# Side-chain replacements in a minibinder against a Streptomyces RICIN domain-containing protein

The target is a RICIN domain-containing protein from Streptomyces, possibly a single domain of it: MATPKAVGKAGPRLDDYSRIFVNRITGNCLDHSLDKGLRSYAPNGLSYQRWTVHPYPDGTSELRNHATGACLDSDGSGLQGASCSKAATQKWVVTALADASAEIKSRTSGACLDDGDQGLRAVPCDGSNHQKWG

The starting design is a 71-residue minibinder: QQQQEEEFERMMDEFEKQYLKQNEELLKGGGLSDETYEQAQKIYREQMRIMFKAFRKNPEAMKQFLKNFQQ

The predicted pose of the binder on its target:
């Protein structure tokens, strides 16, 4: 007896996924904890460095930290982890690049996540490896 | 030195299996689109290369990373 369904229709979905974000230049991970805040930090495998990416239909995403439940947030005062609120300051354009990295750009300011000698920052996008996350 | 390299490669293989397994579970639950899944796999392999370069001089950090990641 054949199964009643050989082929289901699976359309594209805007579903969550989880990953770590490793900076191409520094080798550090995007990291959030309540005692240290948002930072780039050496890879350690802990849930403080794991993020759920929730895509929205408008092409932006929420990035929620597994350990703290906080969302990546860039308001006029800086870059931080904050309570998830769907505010525009918590919407990011995560773009896959041709070199298999990702660019992470703020919806509100157009600034890119950047890691380097001055630490984790949101600064004007310049296409450099400091702004590429793998 | 040969034995250290083989252990390093074994630890890399274990990390890759765990990370790919987590992505598969997301897809089974209707997680990633096909495009995002393929991109995540490619980015995952690039991340492994970057992270394992940093771990070559610090194998205890790599062992701790793997222990934590498996939880």
């Amino acid at each position: 007896m054949a199964t009643p369904k050989a082929v289901g229709k699976a359309g594209p979905r805007l579903d969550d996924y989880s990953r770590i974000f490793v900076n191409r230049i520094t080798g550090n991970c995007l990291d959030h904890s309540l005692d240290k805040g948002l930072r780039s930090y050496a890879p350690n495998g802990l849930s403080y460095q794991r993020w759920t990416v929730h895509p929205y239909p408008d092409g932006t995403s929420e990035l929620r930290n597994h350990a703290t439940g906080a969302c990546l947030d860039s308001d006029g005062s800086g870059l931080q982890g904050a309570s998830c609120s769907k505010a525009a300051t918590q919407k990011w354009v995560v773009t896959a690049l041709a070199d298999a990295s990702a660019e992470i750009k703020s919806r509100t300011s157009g600034a890119c996540l950047d890691d380097g000698d001055q630490g984790l920052r949101a600064v004007p996008c310049d296409g450099s490896n400091h702004q590429k996350w793998g | 030195q040969q034995q250290q390299e083989e252990e390093f490669e074994r630890m890399m293989d274990e990390f890759e299996k765990q990370y790919l397994k987590q992505n598969e579970e997301l897809l089974k639950g209707g997680g990633l689109s096909d495009e995002t899944y393929e991109q995540a796999q490619k980015i995952y392999r690039e991340q492994m290369r970057i992270m394992f370069k940093a771990f070559r001089k610090n194998p205890e950090a790599m062992k701790q990373f793997l222990k934590n990641f498996q939880q």

All structures and binding effects described here are computed predictions, and none has been measured.

Trial 1. E46S, K53R and F69L together make the modelled interaction much stronger than in the starting design. In the binder's second helix, Lys53 has no steady contact, whereas Arg53 hydrogen bonds to the backbone of target Arg24. Ser46, like the glutamate before it, only grazes the target. In the third helix, Leu69 gives up Phe69's backbone hydrogen bond to target Gly45 and its packing against Gly45 and Arg50. As the pose shifts, binder Ile50 gains packing on target Val22, while binder Leu26 and Ile43 loosen from Ser18 and Ala100. The new seating may matter more than any single contact. All three replacements are carried forward, and this becomes the working design.

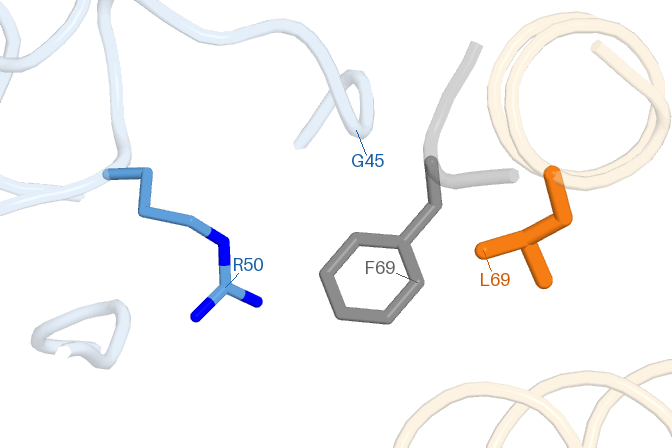
F69L near target Gly45 and Arg50, with the old side chain gray, the new one orange and the target's residues blue. Only one of the repeated predictions is pictured each time, with dashes for its possible hydrogen bonds; the text counts only contacts that most of the models share.

Trial 2. With G30D, E35K and I43V, the modelled interaction gets much weaker. Binder positions 30 and 35 make no steady contact before or after. Val43, in the second helix, packs against target Ala100, which Ile43 only brushes, and the pose shifts. These contacts do not explain the loss, and the working design stays as it is.

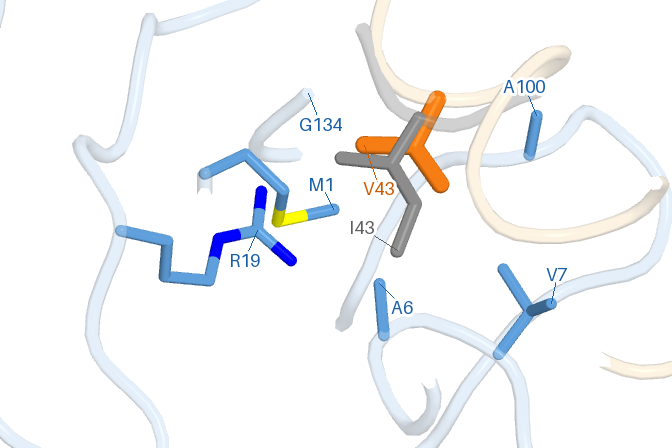
I43V beside target Arg19, Ala100 and Gly134.

Trial 3. N23S, S33A and A54N weaken the modelled interaction. In the first helix, Ser23 loses Asn23's faint contact with target Arg50, while loop position 33 remains free of steady contacts. In a shifted pose, binder Asn54 hydrogen bonds to the backbone of target Gly27, and binder Ser46 to Arg24. Added hydrogen bonds need not help, perhaps because polar groups must shed water to form them. The replacements are dropped.

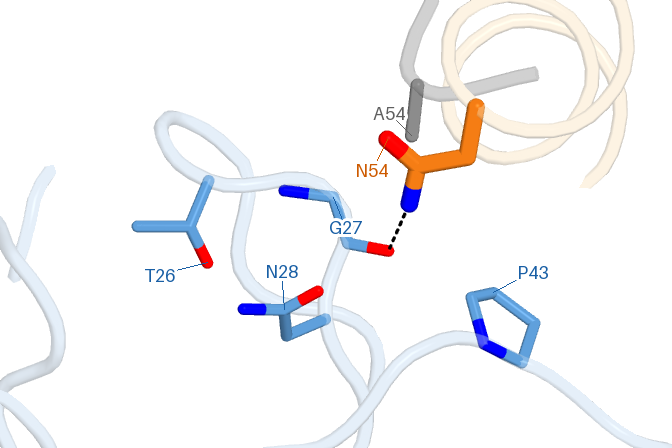
A54N beside target Gly27 and Pro43.

Trial 4. The replacements are G30E, T36V and A61N, and the modelled interaction gets stronger. Gly30, in the first helix, has no steady contact, but Glu30 forms a salt bridge with target Arg13 as the pose shifts. Val36 loses Thr36's light touch on that arginine, and Asn61 skims target Ala42 as well as the Pro43 that Ala61 grazes. The salt bridge is a plausible cause, though it is not tested alone. Asp30 makes no such contact in trial 2, so glutamate's extra reach may matter. All three replacements join the working design.

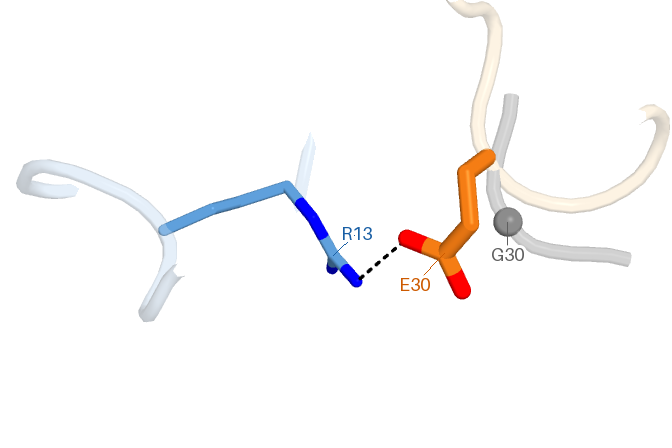
G30E and target Arg13.

Trial 5. M51R, R53E and F65A leave the modelled interaction far weaker. In the working design, Met51 of the second helix packs on target Ile20, Val22 and Pro43, and Phe65 of the third covers Pro43, Asn44 and Gly45. The variant binds in a different predicted pose, with Arg51 hydrogen bonding to target Ser77 and Gln80, and Ala65 resting on Ser77. Glu53 loses Arg53's now faint contact with target Arg24. Putting a charge on a nonpolar patch while removing a large ring probably undermines the original site. Nothing is kept.

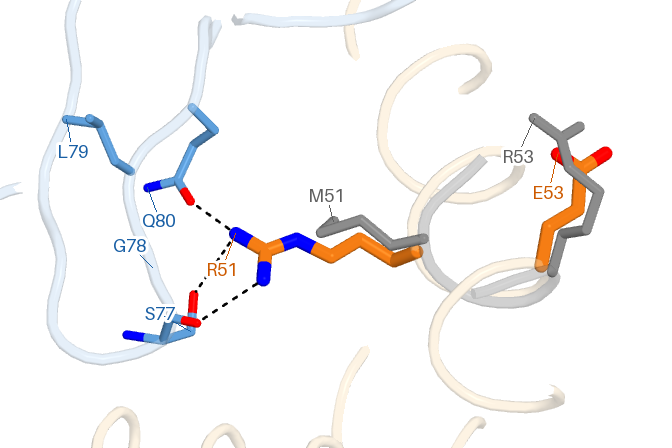
M51R and R53E near target Ser77 and Gln80, with the old binder laid onto the new pose.

Trial 6. After Y19F, K42E and R53H, the modelled interaction is essentially unchanged. Phe19, in the first helix, packs on target Ile20, which Tyr19 only grazes. Binder position 42 brushes target Ala100 with either charge, and His53 makes no steady contact. These peripheral positions seem tolerant, although small effects could cancel. The result also cautions against crediting Arg53 alone for trial 1. The working design is retained.

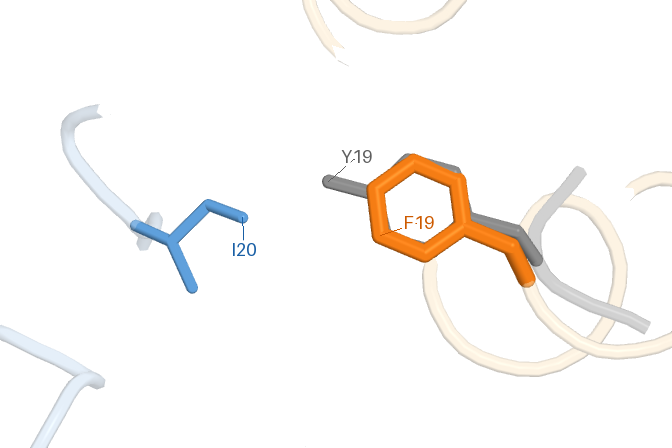
Y19F beside target Ile20.

Trial 7. Y19V, L26A and F65R bring a large drop in the strength of the modelled interaction. No reliable pose emerges, so the new contacts are unknown. Binder Tyr19 and Leu26 touch target Ile20 and Ser18 only lightly, whereas Phe65 lies against the loop from Pro43 to Gly45. Trading that flat ring for a flexible, charged arginine is the likeliest cause, and the variant is set aside.

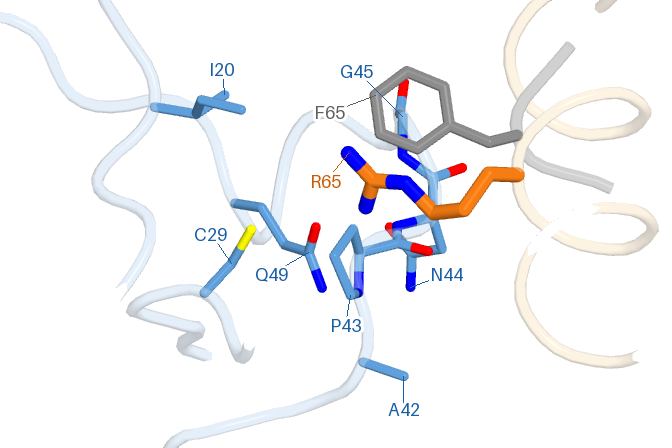
F65R near target Pro43, Asn44 and Gly45, with the variant laid onto the earlier design's pose.

Trial 8. Combining Y19H, Q39V and I50F weakens the modelled interaction sharply. The binder adopts a different pose in which none of the three new residues holds a steady contact. Of those they replace, only Ile50 in the second helix packs firmly, against target Val22 and Arg24. A rigid phenyl ring may not fit where the branched isoleucine does. The working design stands.

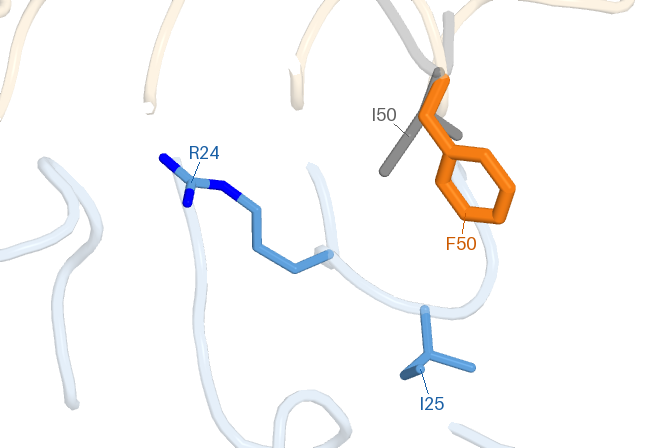
I50F with target Arg24 and Ile25, with the old binder laid onto the new pose.

Trial 9. With L26I, Q47H and M51R, the modelled interaction is much weaker, and the binder cannot be placed with confidence. In the working design, Gln47 of the second helix hydrogen bonds to the backbones of target Ile20 and Gly134 and packs on both, as well as on Val22. Histidine may be unable to reproduce that geometry, and Arg51 would bring a charge to the neighboring nonpolar patch. Binder position 26 has little contact to lose. None of the replacements is kept.

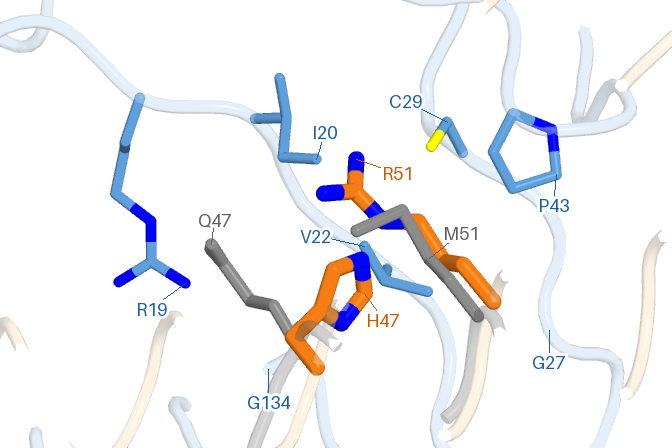
M51R and Q47H near target Ile20, Val22, Pro43 and Gly134, with the variant laid onto the earlier design's pose.

Trial 10. Q47R, F55Y and N61D greatly weaken the modelled interaction, leaving no trustworthy pose. Glutamine's amide can both donate and accept hydrogen bonds, whereas the longer arginine side chain only donates and would sit near target Arg19 and Arg24. Tyr55 adds a hydroxyl to the ring that packs on target Pro43, and Asp61 puts a charge beside the same proline. Any of these could contribute, and all are discarded.

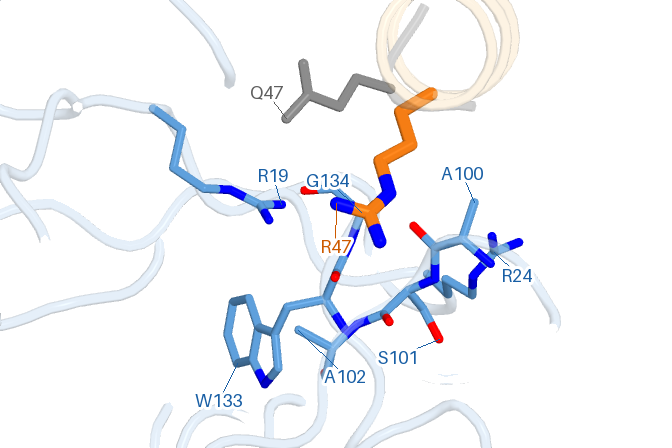
Q47R near target Arg19, Arg24 and Gly134, with the variant laid onto the earlier design's pose.

Trial 11. The replacements L26Q, I43K and F55R make the modelled interaction far weaker. The variant's placement is too uncertain to show contacts. Binder Leu26 and Ile43 only skim the target, but a lysine at 43 could be repelled by nearby target Arg19. Arg55 removes the aromatic ring from target Pro43, and such rings generally pack well on proline. The working design carries on unchanged.

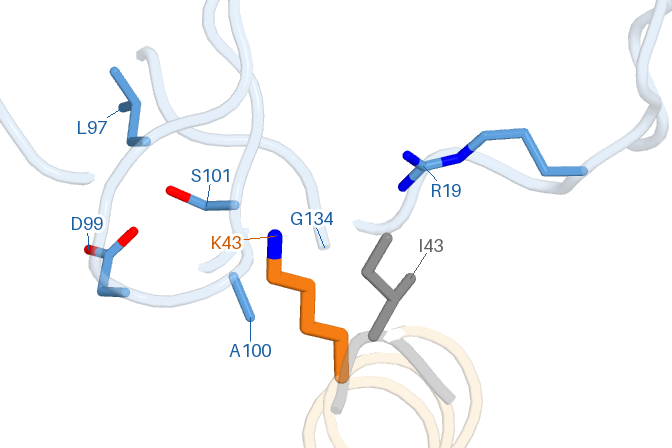
I43K near target Arg19, Ala100 and Gly134, with the variant laid onto the earlier design's pose.

Trial 12. L26M, E30Q and M51F yield a much weaker modelled interaction. The pose shifts, with Met26 packing on target Tyr17 and Arg19, and the neutral Gln30 resting on Ala96 in place of the Arg13 salt bridge. Phe51 lies against target Asn23 and Arg24, away from Met51's patch. Binder Phe65 picks up target Ile20, but Gln47 loses its packing on Ile20 and Val22. The new contacts apparently fail to offset the disturbed center, and the variant is dropped.

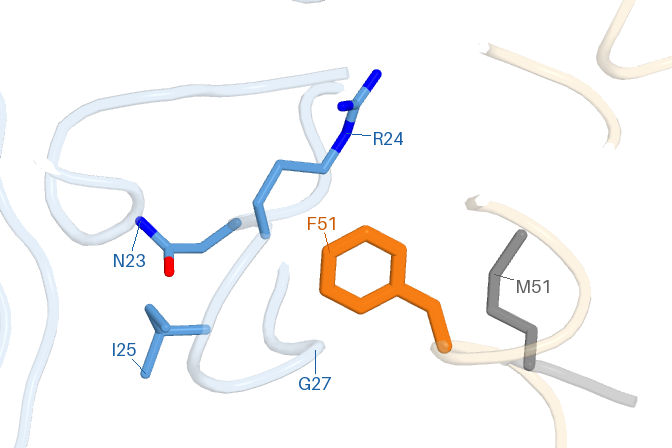
M51F beside target Asn23 and Arg24, with the old binder laid onto the new pose.

Trial 13. Under F55I, N61Q and F65M, the modelled interaction weakens greatly and no dependable pose is found. All three binder positions border target Pro43, with both phenylalanines packing on it and Asn61 just brushing it. Isoleucine and methionine are still nonpolar, which suggests that ring shape matters at one or both of those positions. The working design keeps its residues.

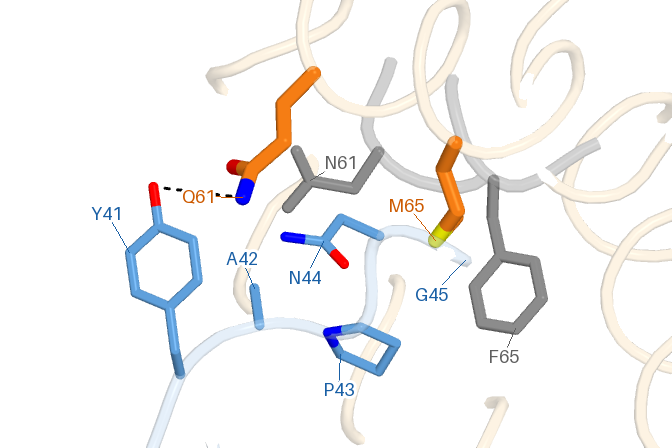
F65M and N61Q near target Ala42, Pro43, Asn44 and Gly45.

Trial 14. L26T, I50L and M51L give a far weaker modelled interaction. Leu50 keeps Ile50's packing on target Val22 and Arg24 and adds Gly134, while Leu51 touches the same residues as Met51. Thr26 grazes the target's N-terminus instead of Ser18. In the shifted pose, binder Ala54 gains target Gly27 and Pro43, but Gln47 comes off Val22. The contacts do not readily explain so large a loss, though a subtly poorer fit is possible. The replacements are not adopted.

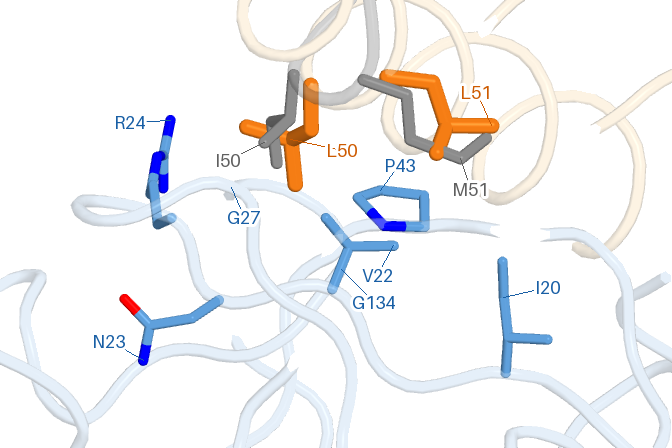
I50L and M51L against target Ile20, Val22, Arg24 and Pro43.

Trial 15. With E30D, I50V and F65Q, the modelled interaction becomes much weaker, and the pose is unresolved. The shorter Asp30 may fall short of target Arg13, Val50 offers less surface to Val22 and Arg24, and Gln65 puts a polar amide where a ring covers Pro43 to Gly45. Their separate effects cannot be told apart, and none is carried forward.

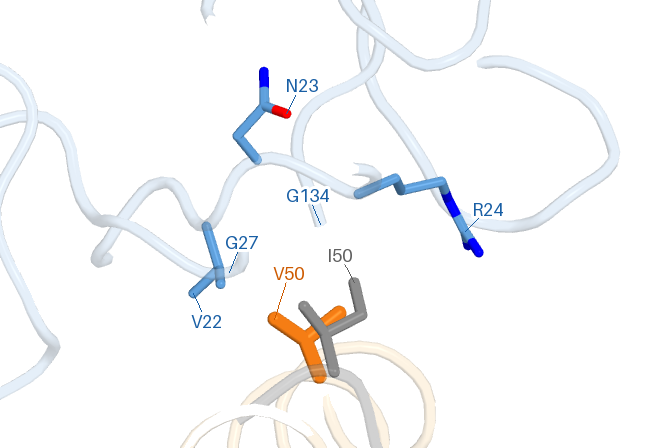
I50V near target Val22 and Arg24, with the variant laid onto the earlier design's pose.

Trial 16. L26Q, E30Y and Q47L weaken the modelled interaction by a wide margin, with no credible pose. Tyr30 lacks the charge to pair with target Arg13. Leu47 is close to glutamine in size, but its side chain cannot hydrogen bond to the backbones of target Ile20 and Gly134. These losses probably outweigh the change at the lightly touching binder position 26. The working design is unchanged.

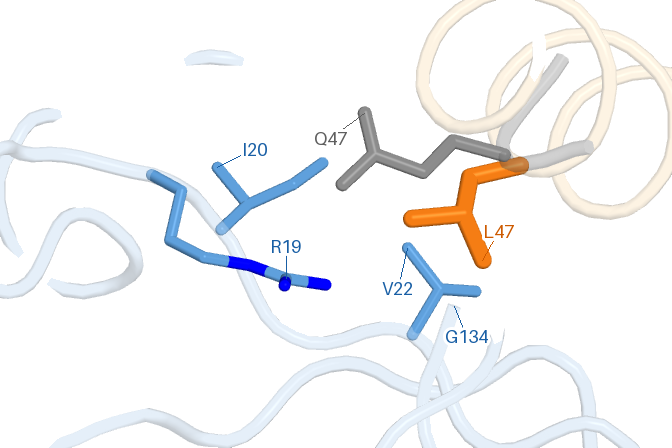
Q47L near target Ile20, Val22 and Gly134, with the variant laid onto the earlier design's pose.

The best design overall comes from trial 4 and carries G30E, T36V, E46S, K53R, A61N and F69L. Its modelled interaction is much stronger than the starting design's, and its interface is predicted with confidence.

Final sequence: QQQQEEEFERMMDEFEKQYLKQNEELLKGEGLSDEVYEQAQKIYRSQMRIMFRAFRKNPENMKQFLKNLQQ

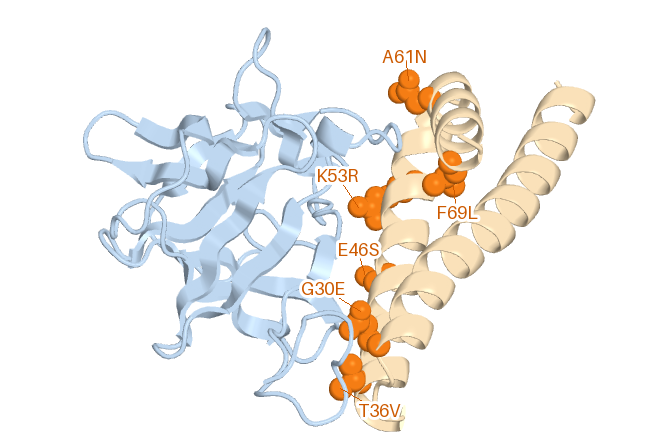
The whole final complex, with the target pale blue, the binder pale orange and the side chains that differ from the start as orange spheres.

Against this target, the predictions favor a closely fitted second helix. Binder Gln47 supplies an amide for the backbones of target Ile20 and Gly134, Ile50 a branched nonpolar side chain for Val22 and Arg24, and Met51 a flexible one for Ile20, Val22 and Pro43. Phenylalanines at binder positions 55 and 65 cover target Pro43, with Phe65 extending over Asn44 and Gly45. Polar contacts complete the interface: binder Glu30 pairs with target Arg13, Ser46 hydrogen bonds to Arg24, and Asn68 hydrogen bonds to the backbone of Asn44 while packing on Gly45 and Leu46.

The predictions disfavor charges at the nonpolar positions, loss of the rings, and a shorter or neutral residue at position 30. Every variant that alters binder position 47, 50, 51, 55 or 65 has a much weaker modelled interaction, even when the substitution is conservative. Because the replacements always come in groups, these preferences remain inferences. Positions 19, 42 and 53 appear to leave more room for variation.